Biochemist: The target is an Arf-GAP domain-containing protein from Bilateria, with the sequence: FSESALEGVGNGWTVTGAKRKQEEKHLKMLREMTSLPPNRKCFDCDQRGPTYANMTVGSFVCTTCSGILRGLNPPHRVKSISMTTFTQQEIEFLQKHSNEVCKHIWLGLYDDKSSVVPDFREPQKVKEFLQEKYEKKRW

The starting minibinder is: SDLSPEEKEELKIIYEIFLYFEENIKAAKSSPEERKKMERMFREILEDATPRARILLRRIYRRLFGQ

The two are predicted to dock like this:
């Protein structure tokens, strides 16, 4: 067996520790991102305290919207900030976009004066709004 | 000792997942296709979850889908 194979066995404890340390770093970065004003509210329904990242577009969303997004056609890929692990590339993607950039991309033509905002307490209305936003790209 | 803030947040999120799927499964009671979609979506949550979160999520999965 090669020296790299022996080193891998002998360094199993070191590799595990480095992976855990990186995961802690990534979680800290996500917490820092969601503490910034644009990211403190769900991008899709404006509820405080997003718990998911939308990896399809780079936004931060609440648990309820994450379920709706996962059911779109095509589905969005969503990941829990606290209950999944992220790669460095995924962290960088979120840093580049965030809710502020997504606002410019997905709500660029949205006019508050002429558009009806759904009652976010009614899940079916939120689903219809998100279908207009993401599937029909109305704005 | 007592649950950390991180553990409390995780439990809250898991409970929100349970409520979301329970409501959607109830709404889908006459649609086998929608029930299969709900189960597939939950399986995706399980696949992405950390080992610790997956333990409780598997219990919720069995409660929701009878498996």
């Amino acid at each position: 067996f090669s020296e790299s194979a022996l080193e891998g066995v002998g360094n199993g404890w070191t590799v595990t520790g480095a992976k855990r340390k990186q995961e802690e770093k990534h979680l800290k970065m996500l917490r820092e991102m969601t503490s910034l004003p644009p990211n403190r509210k769900c991008f899709d329904c404006d509820q405080r305290g997003p718990t998911y990242a939308n990896m399809t577009v780079g936004s931060f969303v609440c648990t309820t919207c994450s379920g709706i997004l996962r059911g779109l056609n095509p589905p969005h890929r969503v990941k829990s900030i606290s209950m999944t692990t992220f790669t460095q590339q995924e962290i960088e993607f979120l840093q580049k976009h965030s809710n502020e950039v997504c606002k410019h991309i997905w709500l660029g033509l949205y006019d508050d004066k002429s558009s009806v905002v759904p009652d976010f307490r009614e899940p079916q209305k939120v689903k219809e709004f998100l279908q207009e936003k993401y599937e029909k790209k109305r704005w | 000792s007592d649950l950390s803030p991180e553990e409390k947040e995780e439990l809250k999120i898991i409970y929100e997942i349970f409520l979301y799927f329970e409501e959607n499964i109830k709404a889908a009671k006459s649609s086998p296709e929608e029930r299969k979609k709900m189960e597939r979506m939950f399986r995706e949550i399980l696949e992405d979850a950390t080992p610790r979160a997956r333990i409780l999520l598997r219990r919720i999965y069995r409660r929701l889908f009878g498996q």

Structural biologist: Every structure and every change in binding we discuss is a computed prediction, not a measurement.

Biochemist: If the first step swaps in A27K, does the binder hold onto the target any differently?

Structural biologist: Yes, it is predicted to lose hold. The binder's Ala27, in helix 1, has no steady contact with the target, and with lysine there the complex cannot be modelled confidently. Contacts don't explain the loss. We keep the starting design as the parent, meaning the best so far, on which each change is made.

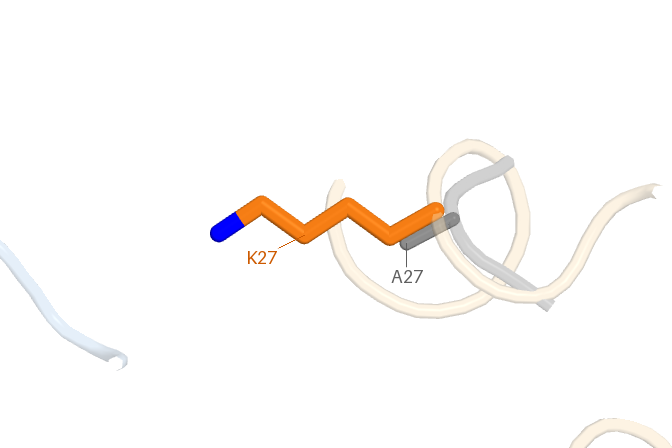
A27K, with no target residue near enough to draw; close-ups show the old side chain in gray, the new in orange and target residues in blue. Only one of the repeated predictions is pictured each time, with dashes for its possible hydrogen bonds; the description keeps to bonds found in a majority of the models.

Biochemist: Would you expect E23Q to loosen the binder's hold?

Structural biologist: Yes, the predicted hold loosens greatly. Glu23 in the binder's helix 1 only grazes the target's Pro123, and the variant has no reliable placement. Glutamine keeps the shape and removes the charge, so charge may matter here, but that faint contact doesn't account for it.

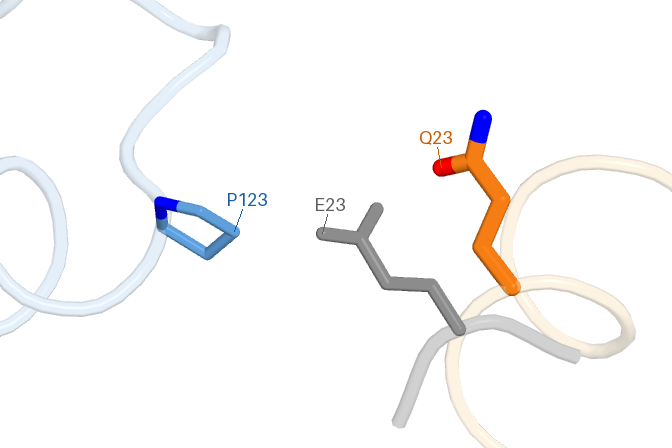
E23Q beside the target's Pro123.

Biochemist: Does the I13L variant retain less affinity than the parent?

Structural biologist: Yes, it is predicted to retain less. Ile13 in helix 1 lies against the target's Thr51 and Met83, whereas leucine leaves the binding arrangement uncertain. Both are hydrophobic, but isoleucine branches nearer the backbone, and I infer that this shape fits the spot better.

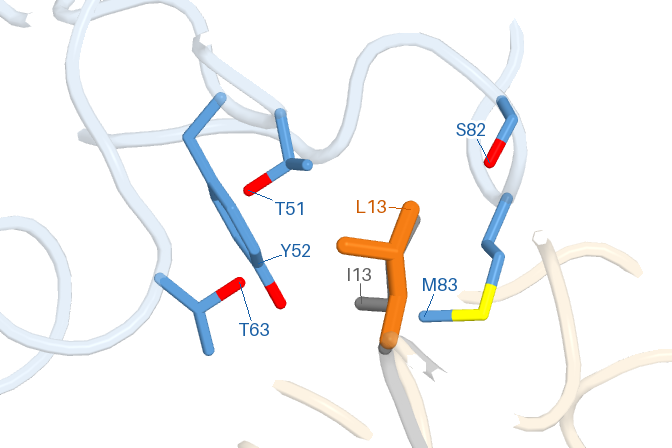
I13L overlaid on the parent's pose, with the target's Thr51, Tyr52, Thr63, Ser82 and Met83.

Biochemist: How does A53L compare with the parent?

Structural biologist: It probably underperforms by a wide margin. Ala53 in the binder's helix 3 rests its methyl group on the target's Met83. With leucine, no convincing complex emerges, perhaps because there is no room for a larger side chain.

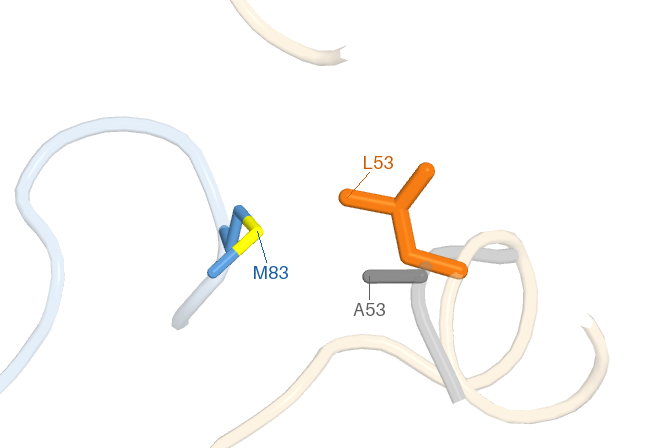
A53L next to the target's Met83.

Biochemist: Is binding gained or reduced with E9A?

Structural biologist: Reduced, in the prediction. Glu9 in helix 1 forms a salt bridge with the target's Arg31. Alanine has neither the charge nor the reach for that, which plausibly explains why the variant's position on the target becomes doubtful.

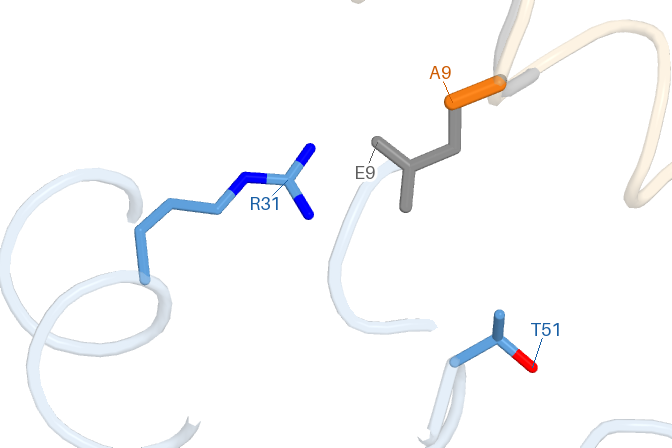
E9A overlaid on the parent's pose, with the target's Arg31 and Thr51.

Biochemist: Could you help me understand the effect of E10Q on recognition of the target?

Structural biologist: Predicted recognition improves. Glu10 in helix 1 leans on the target's Met83. Gln10 keeps that contact and adds a hydrogen bond to the backbone of the target's Ser82. An amide can donate a hydrogen bond where a charged carboxylate cannot, and it may also sit more comfortably beside methionine. Although the binder's Thr50 stops packing against Met83, this variant becomes the parent.

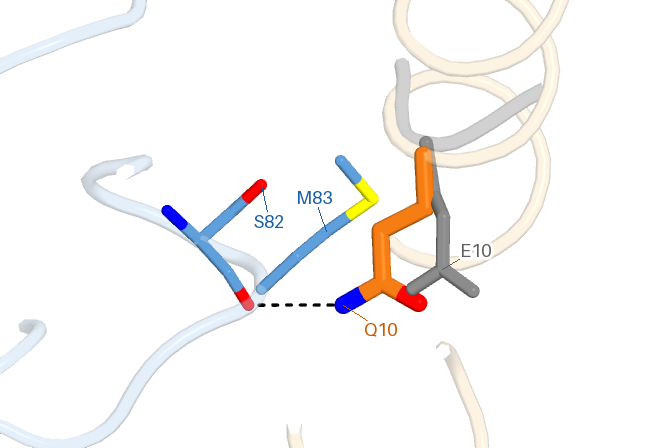
E10Q with the target's Ser82 and Met83.

Biochemist: If we swap in R52I, does the binder hold on any differently?

Structural biologist: Yes, its modelled hold weakens. Neither arginine nor isoleucine at this helix 3 position touches the target consistently, so the contacts offer no explanation. A charged residue may simply suit the binder's surface better than a hydrophobic one. Arg52 stays.

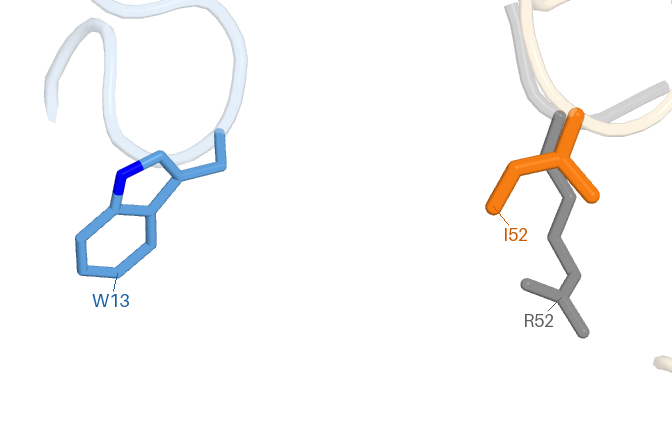
R52I with the target's Trp13.

Biochemist: Would you expect E16A to loosen the hold?

Structural biologist: Yes, it is computed to loosen sharply. Glu16 in helix 1 both hydrogen-bonds to the target's Thr63 and packs against it. Alanine gives up the polar group and most of the side chain, and the binder no longer finds a dependable position. This step alone cannot tell us which loss matters more.

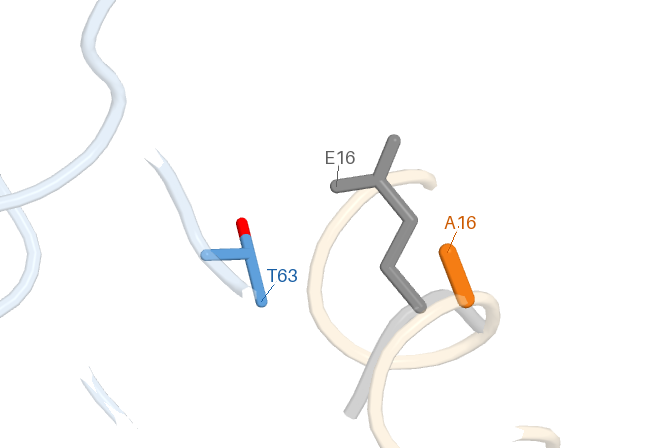
E16A overlaid on the parent's pose, with the target's Thr63.

Biochemist: Does Y20T retain less affinity than the parent?

Structural biologist: Yes, far less is predicted. Tyr20 in helix 1 covers the target's Gly67 and hydrogen-bonds to the backbone of Gly67 and Ile68. Glycine leaves a helix surface open for a ring to approach closely. Threonine also has a hydroxyl, but is probably too short to reach, and its complex is poorly defined.

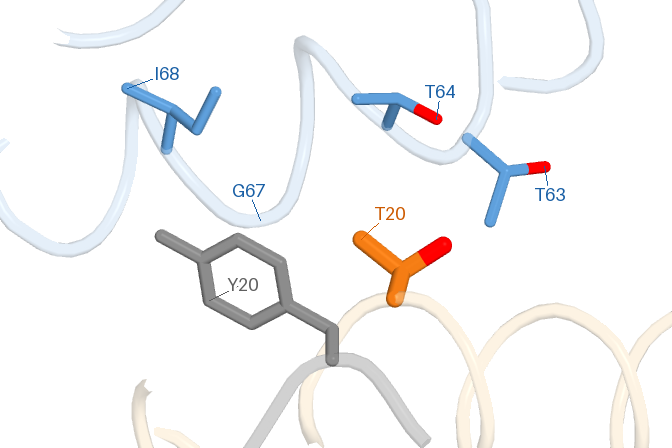
Y20T with the target's Thr63, Thr64, Gly67 and Ile68.

Biochemist: How would you rate I45M against the parent?

Structural biologist: It probably does much worse. Ile45 in the binder's helix 2 presses against the target's Arg70, whose side chain offers a nonpolar stretch as well as a charge. Methionine gives no trustworthy pose. My inference is that compact, branched isoleucine supports this contact better than a longer, flexible chain.

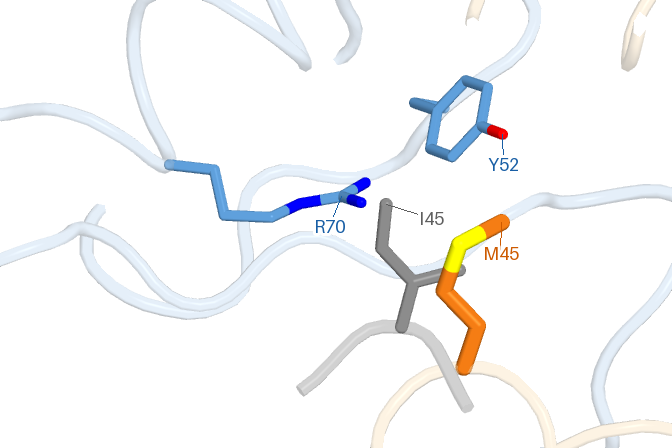
I45M with the target's Tyr52 and Arg70.

Biochemist: Is binding gained or reduced with T50W?

Structural biologist: Predicted binding is heavily reduced. Thr50, in the loop between the binder's helices 2 and 3, makes a backbone-to-backbone hydrogen bond with the target's Met83 and nestles against Thr84. With tryptophan the docking is uncertain. Its broad, rigid ring may keep the two backbones from meeting.

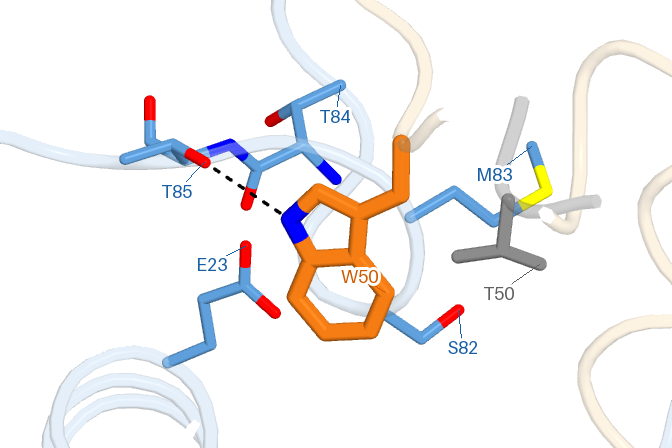
T50W with the target's Glu23, Ser82, Met83, Thr84 and Thr85.

Biochemist: What does E6Y do to recognition?

Structural biologist: Recognition is predicted to suffer badly. Glu6, near the start of helix 1, just brushes the target's Leu27, and the tyrosine variant has no clear binding mode. Lost charge or added bulk could be responsible, but such a light contact doesn't settle it.

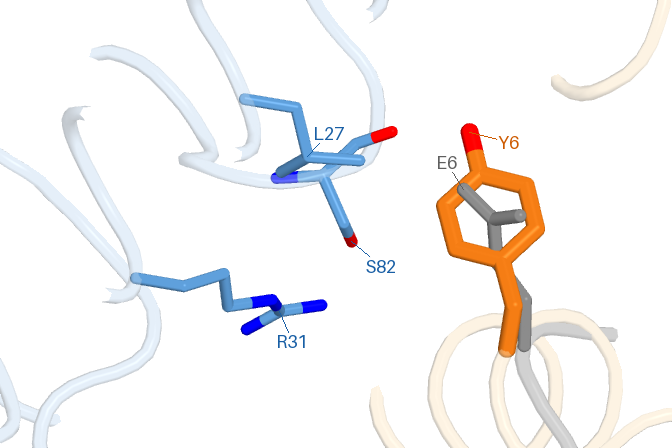
E6Y overlaid on the parent's pose, with the target's Leu27, Arg31 and Ser82.

Biochemist: With I17L swapped in, does the binder hold on any differently?

Structural biologist: Yes, it is predicted to hold on far better. Ile17 in helix 1 only skims the target's Tyr52, Thr63 and Met83, while Leu17 packs properly against Thr63. Moving the branch outward seems to put hydrophobic bulk where the target can meet it. The binder's Asp48 loses its contact with the target's Thr84, but the variant becomes the parent, carrying E10Q+I17L. The same swap was unfavorable at position 13, so the choice between these isomers depends on the site.

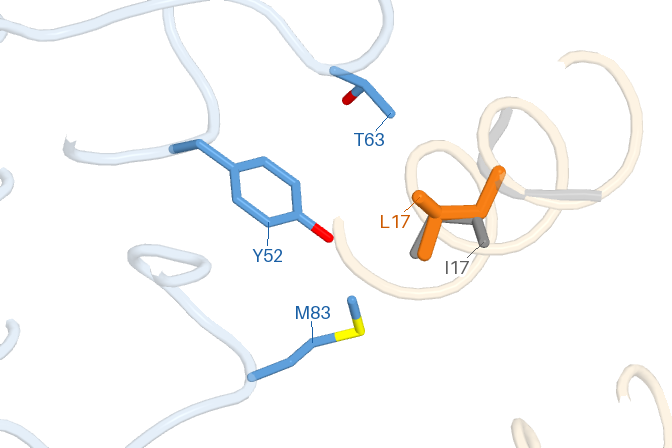
I17L with the target's Tyr52, Thr63 and Met83.

Biochemist: Would you expect E16L to loosen the hold?

Structural biologist: Yes, the expected hold is much looser, with no well-supported complex. Leucine offers bulk for packing, but cannot replace Glu16's hydrogen bond to the target's Thr63. Since alanine also does poorly, I infer that this position needs the carboxylate and that filling the space is not enough.

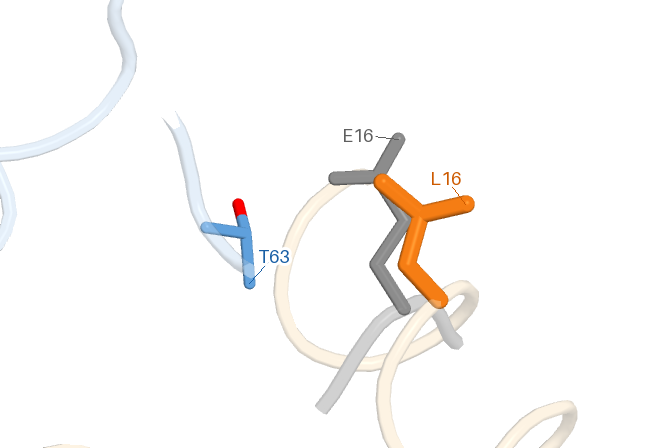
E16L overlaid on the parent's pose, with the target's Thr63.

Biochemist: Does E44G retain less affinity than the parent?

Structural biologist: Yes, its predicted affinity is far lower. Glu44 in helix 2 forms a salt bridge with the target's Arg70, which Gly44 hardly reaches. Losing that charge pair is the likely cause, though glycine may also destabilize the helix.

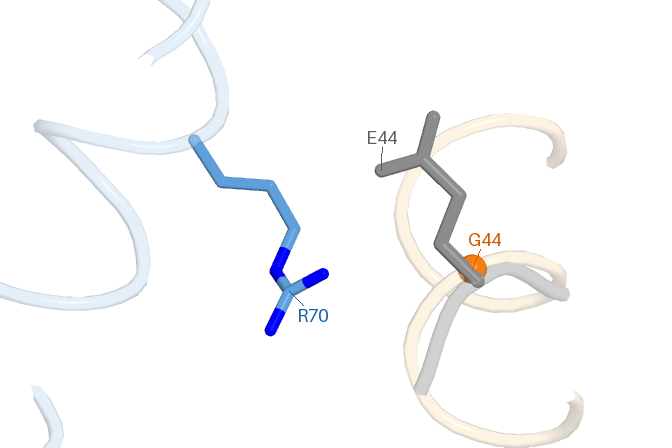
E44G with the target's Arg70.

Biochemist: How does L17Q measure up against the parent?

Structural biologist: It probably falls far short. Leu17 sits against the target's Thr63, and glutamine leaves the binder without a credible placement. Its amide may be enclosed without a hydrogen-bonding partner. Together with the isoleucine result, this suggests that the site selects for both nonpolar character and shape.

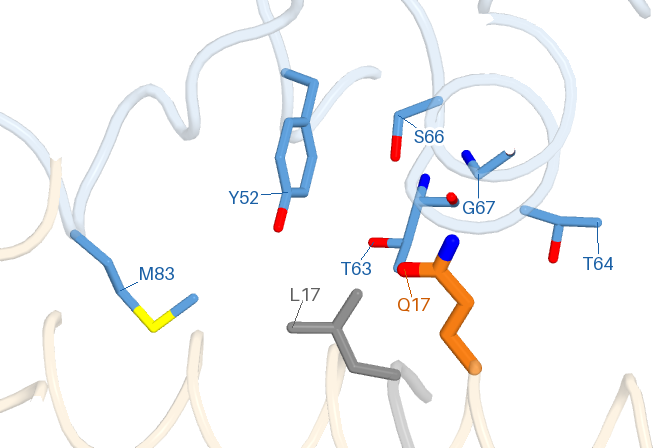
L17Q overlaid on the parent's pose, with the target's Tyr52, Thr63, Thr64, Ser66, Gly67 and Met83.

Biochemist: Is binding gained or reduced with T50R?

Structural biologist: Neither; predicted binding is about the same. Arg50 preserves threonine's backbone bond to the target's Met83 and its contact with Thr84. It adds packing against Met83 and Thr85, and a hydrogen bond to the Thr84 backbone. Unlike tryptophan, arginine can perhaps bend to fit, but the cost of fixing a flexible, charged chain in place may cancel the extra contacts. The parent keeps Thr50.

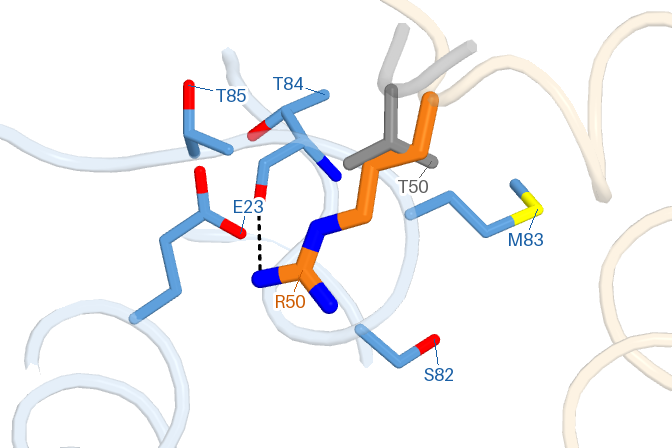
T50R with the target's Glu23, Ser82, Met83, Thr84 and Thr85.

Biochemist: Help me understand how T50I affects recognition.

Structural biologist: Recognition improves in the prediction. Ile50 keeps the backbone bond to the target's Met83 and the contact with Thr84, and also packs against Met83. Isoleucine branches as threonine does but is wholly nonpolar, so it plausibly gains this contact without tryptophan's bulk or arginine's flexibility. The parent now carries E10Q+I17L+T50I.

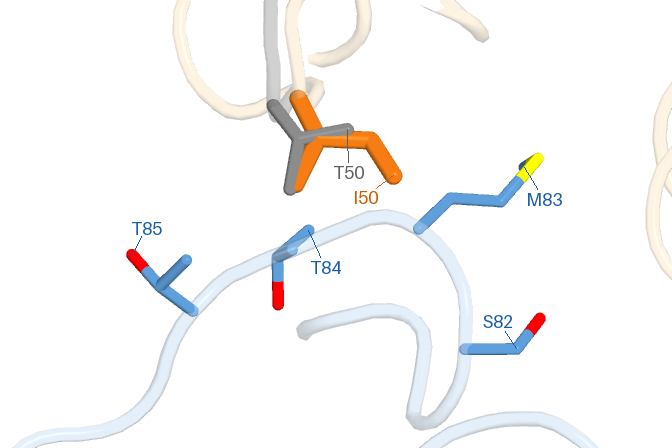
T50I with the target's Ser82, Met83, Thr84 and Thr85.

Biochemist: If we swap in Q10E, does the binder hold on any differently?

Structural biologist: Yes, it is predicted to lose much of its hold, and its pose becomes unreliable. Gln10 hydrogen-bonds to the backbone of the target's Ser82 and touches Met83. Returning to glutamate removes the amide and restores a charge there. The preference for glutamine thus persists alongside Leu17 and Ile50, and the parent stands.

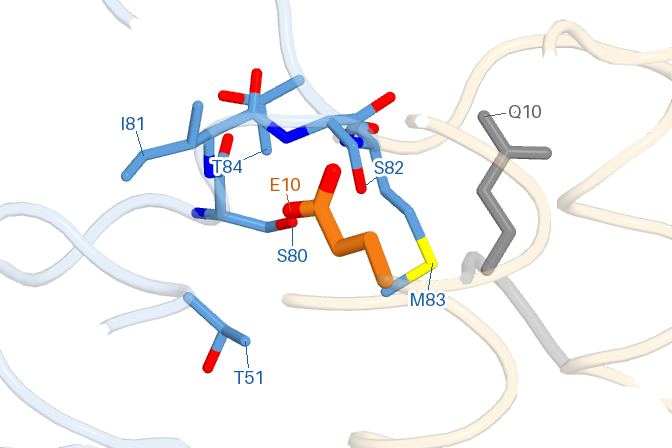
Q10E overlaid on the parent's pose, with the target's Thr51, Ser80, Ile81, Ser82, Met83 and Thr84.

Biochemist: Which design is best overall?

Structural biologist: E10Q+I17L+T50I, which is predicted to bind far better than the start, with a confidently modelled interface. Its sequence is: SDLSPEEKEQLKIIYELFLYFEENIKAAKSSPEERKKMERMFREILEDAIPRARILLRRIYRRLFGQ

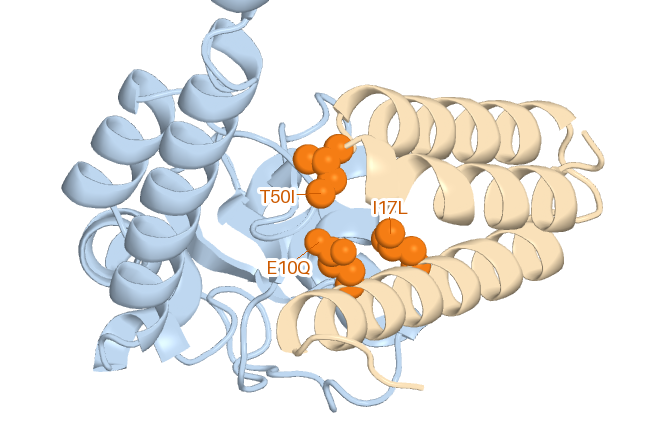
The whole final complex, with the target in pale blue, the binder in pale orange and side chains that differ from the start as orange spheres.

Biochemist: So what does this target want from a binder?

Structural biologist: The predictions favor a close, mostly nonpolar fit around the target's Met83. The binder supplies Ile13, Ile14, a small Ala53 and a compact Ile50, whose backbone also bonds to Met83. Beside them, the neutral amide of Gln10 reaches the target's Ser82 backbone.

At the target's Thr63, they favor the binder's Leu17 for packing and Glu16 for hydrogen bonding, with the long aromatic Tyr20 reaching the target's Gly67 and Ile68. They also favor acidic partners for two target arginines: Glu9 for Arg31, and Glu44 for Arg70, with Ile45 packed alongside. The binder's Lys37 and Met41 meet the target's Gly71, though they, like Ile14, are never varied.

The predictions argue against removing those salt bridges or hydrogen bonds, and against leucine at binder positions 13 and 53, methionine at 45, tryptophan at 50 or a polar amide at 17. They also favor keeping the binder's Glu6, Glu23, Ala27 and Arg52 over the replacements tried, even though these make little contact and Arg52 ends up near the target's like-charged Arg20.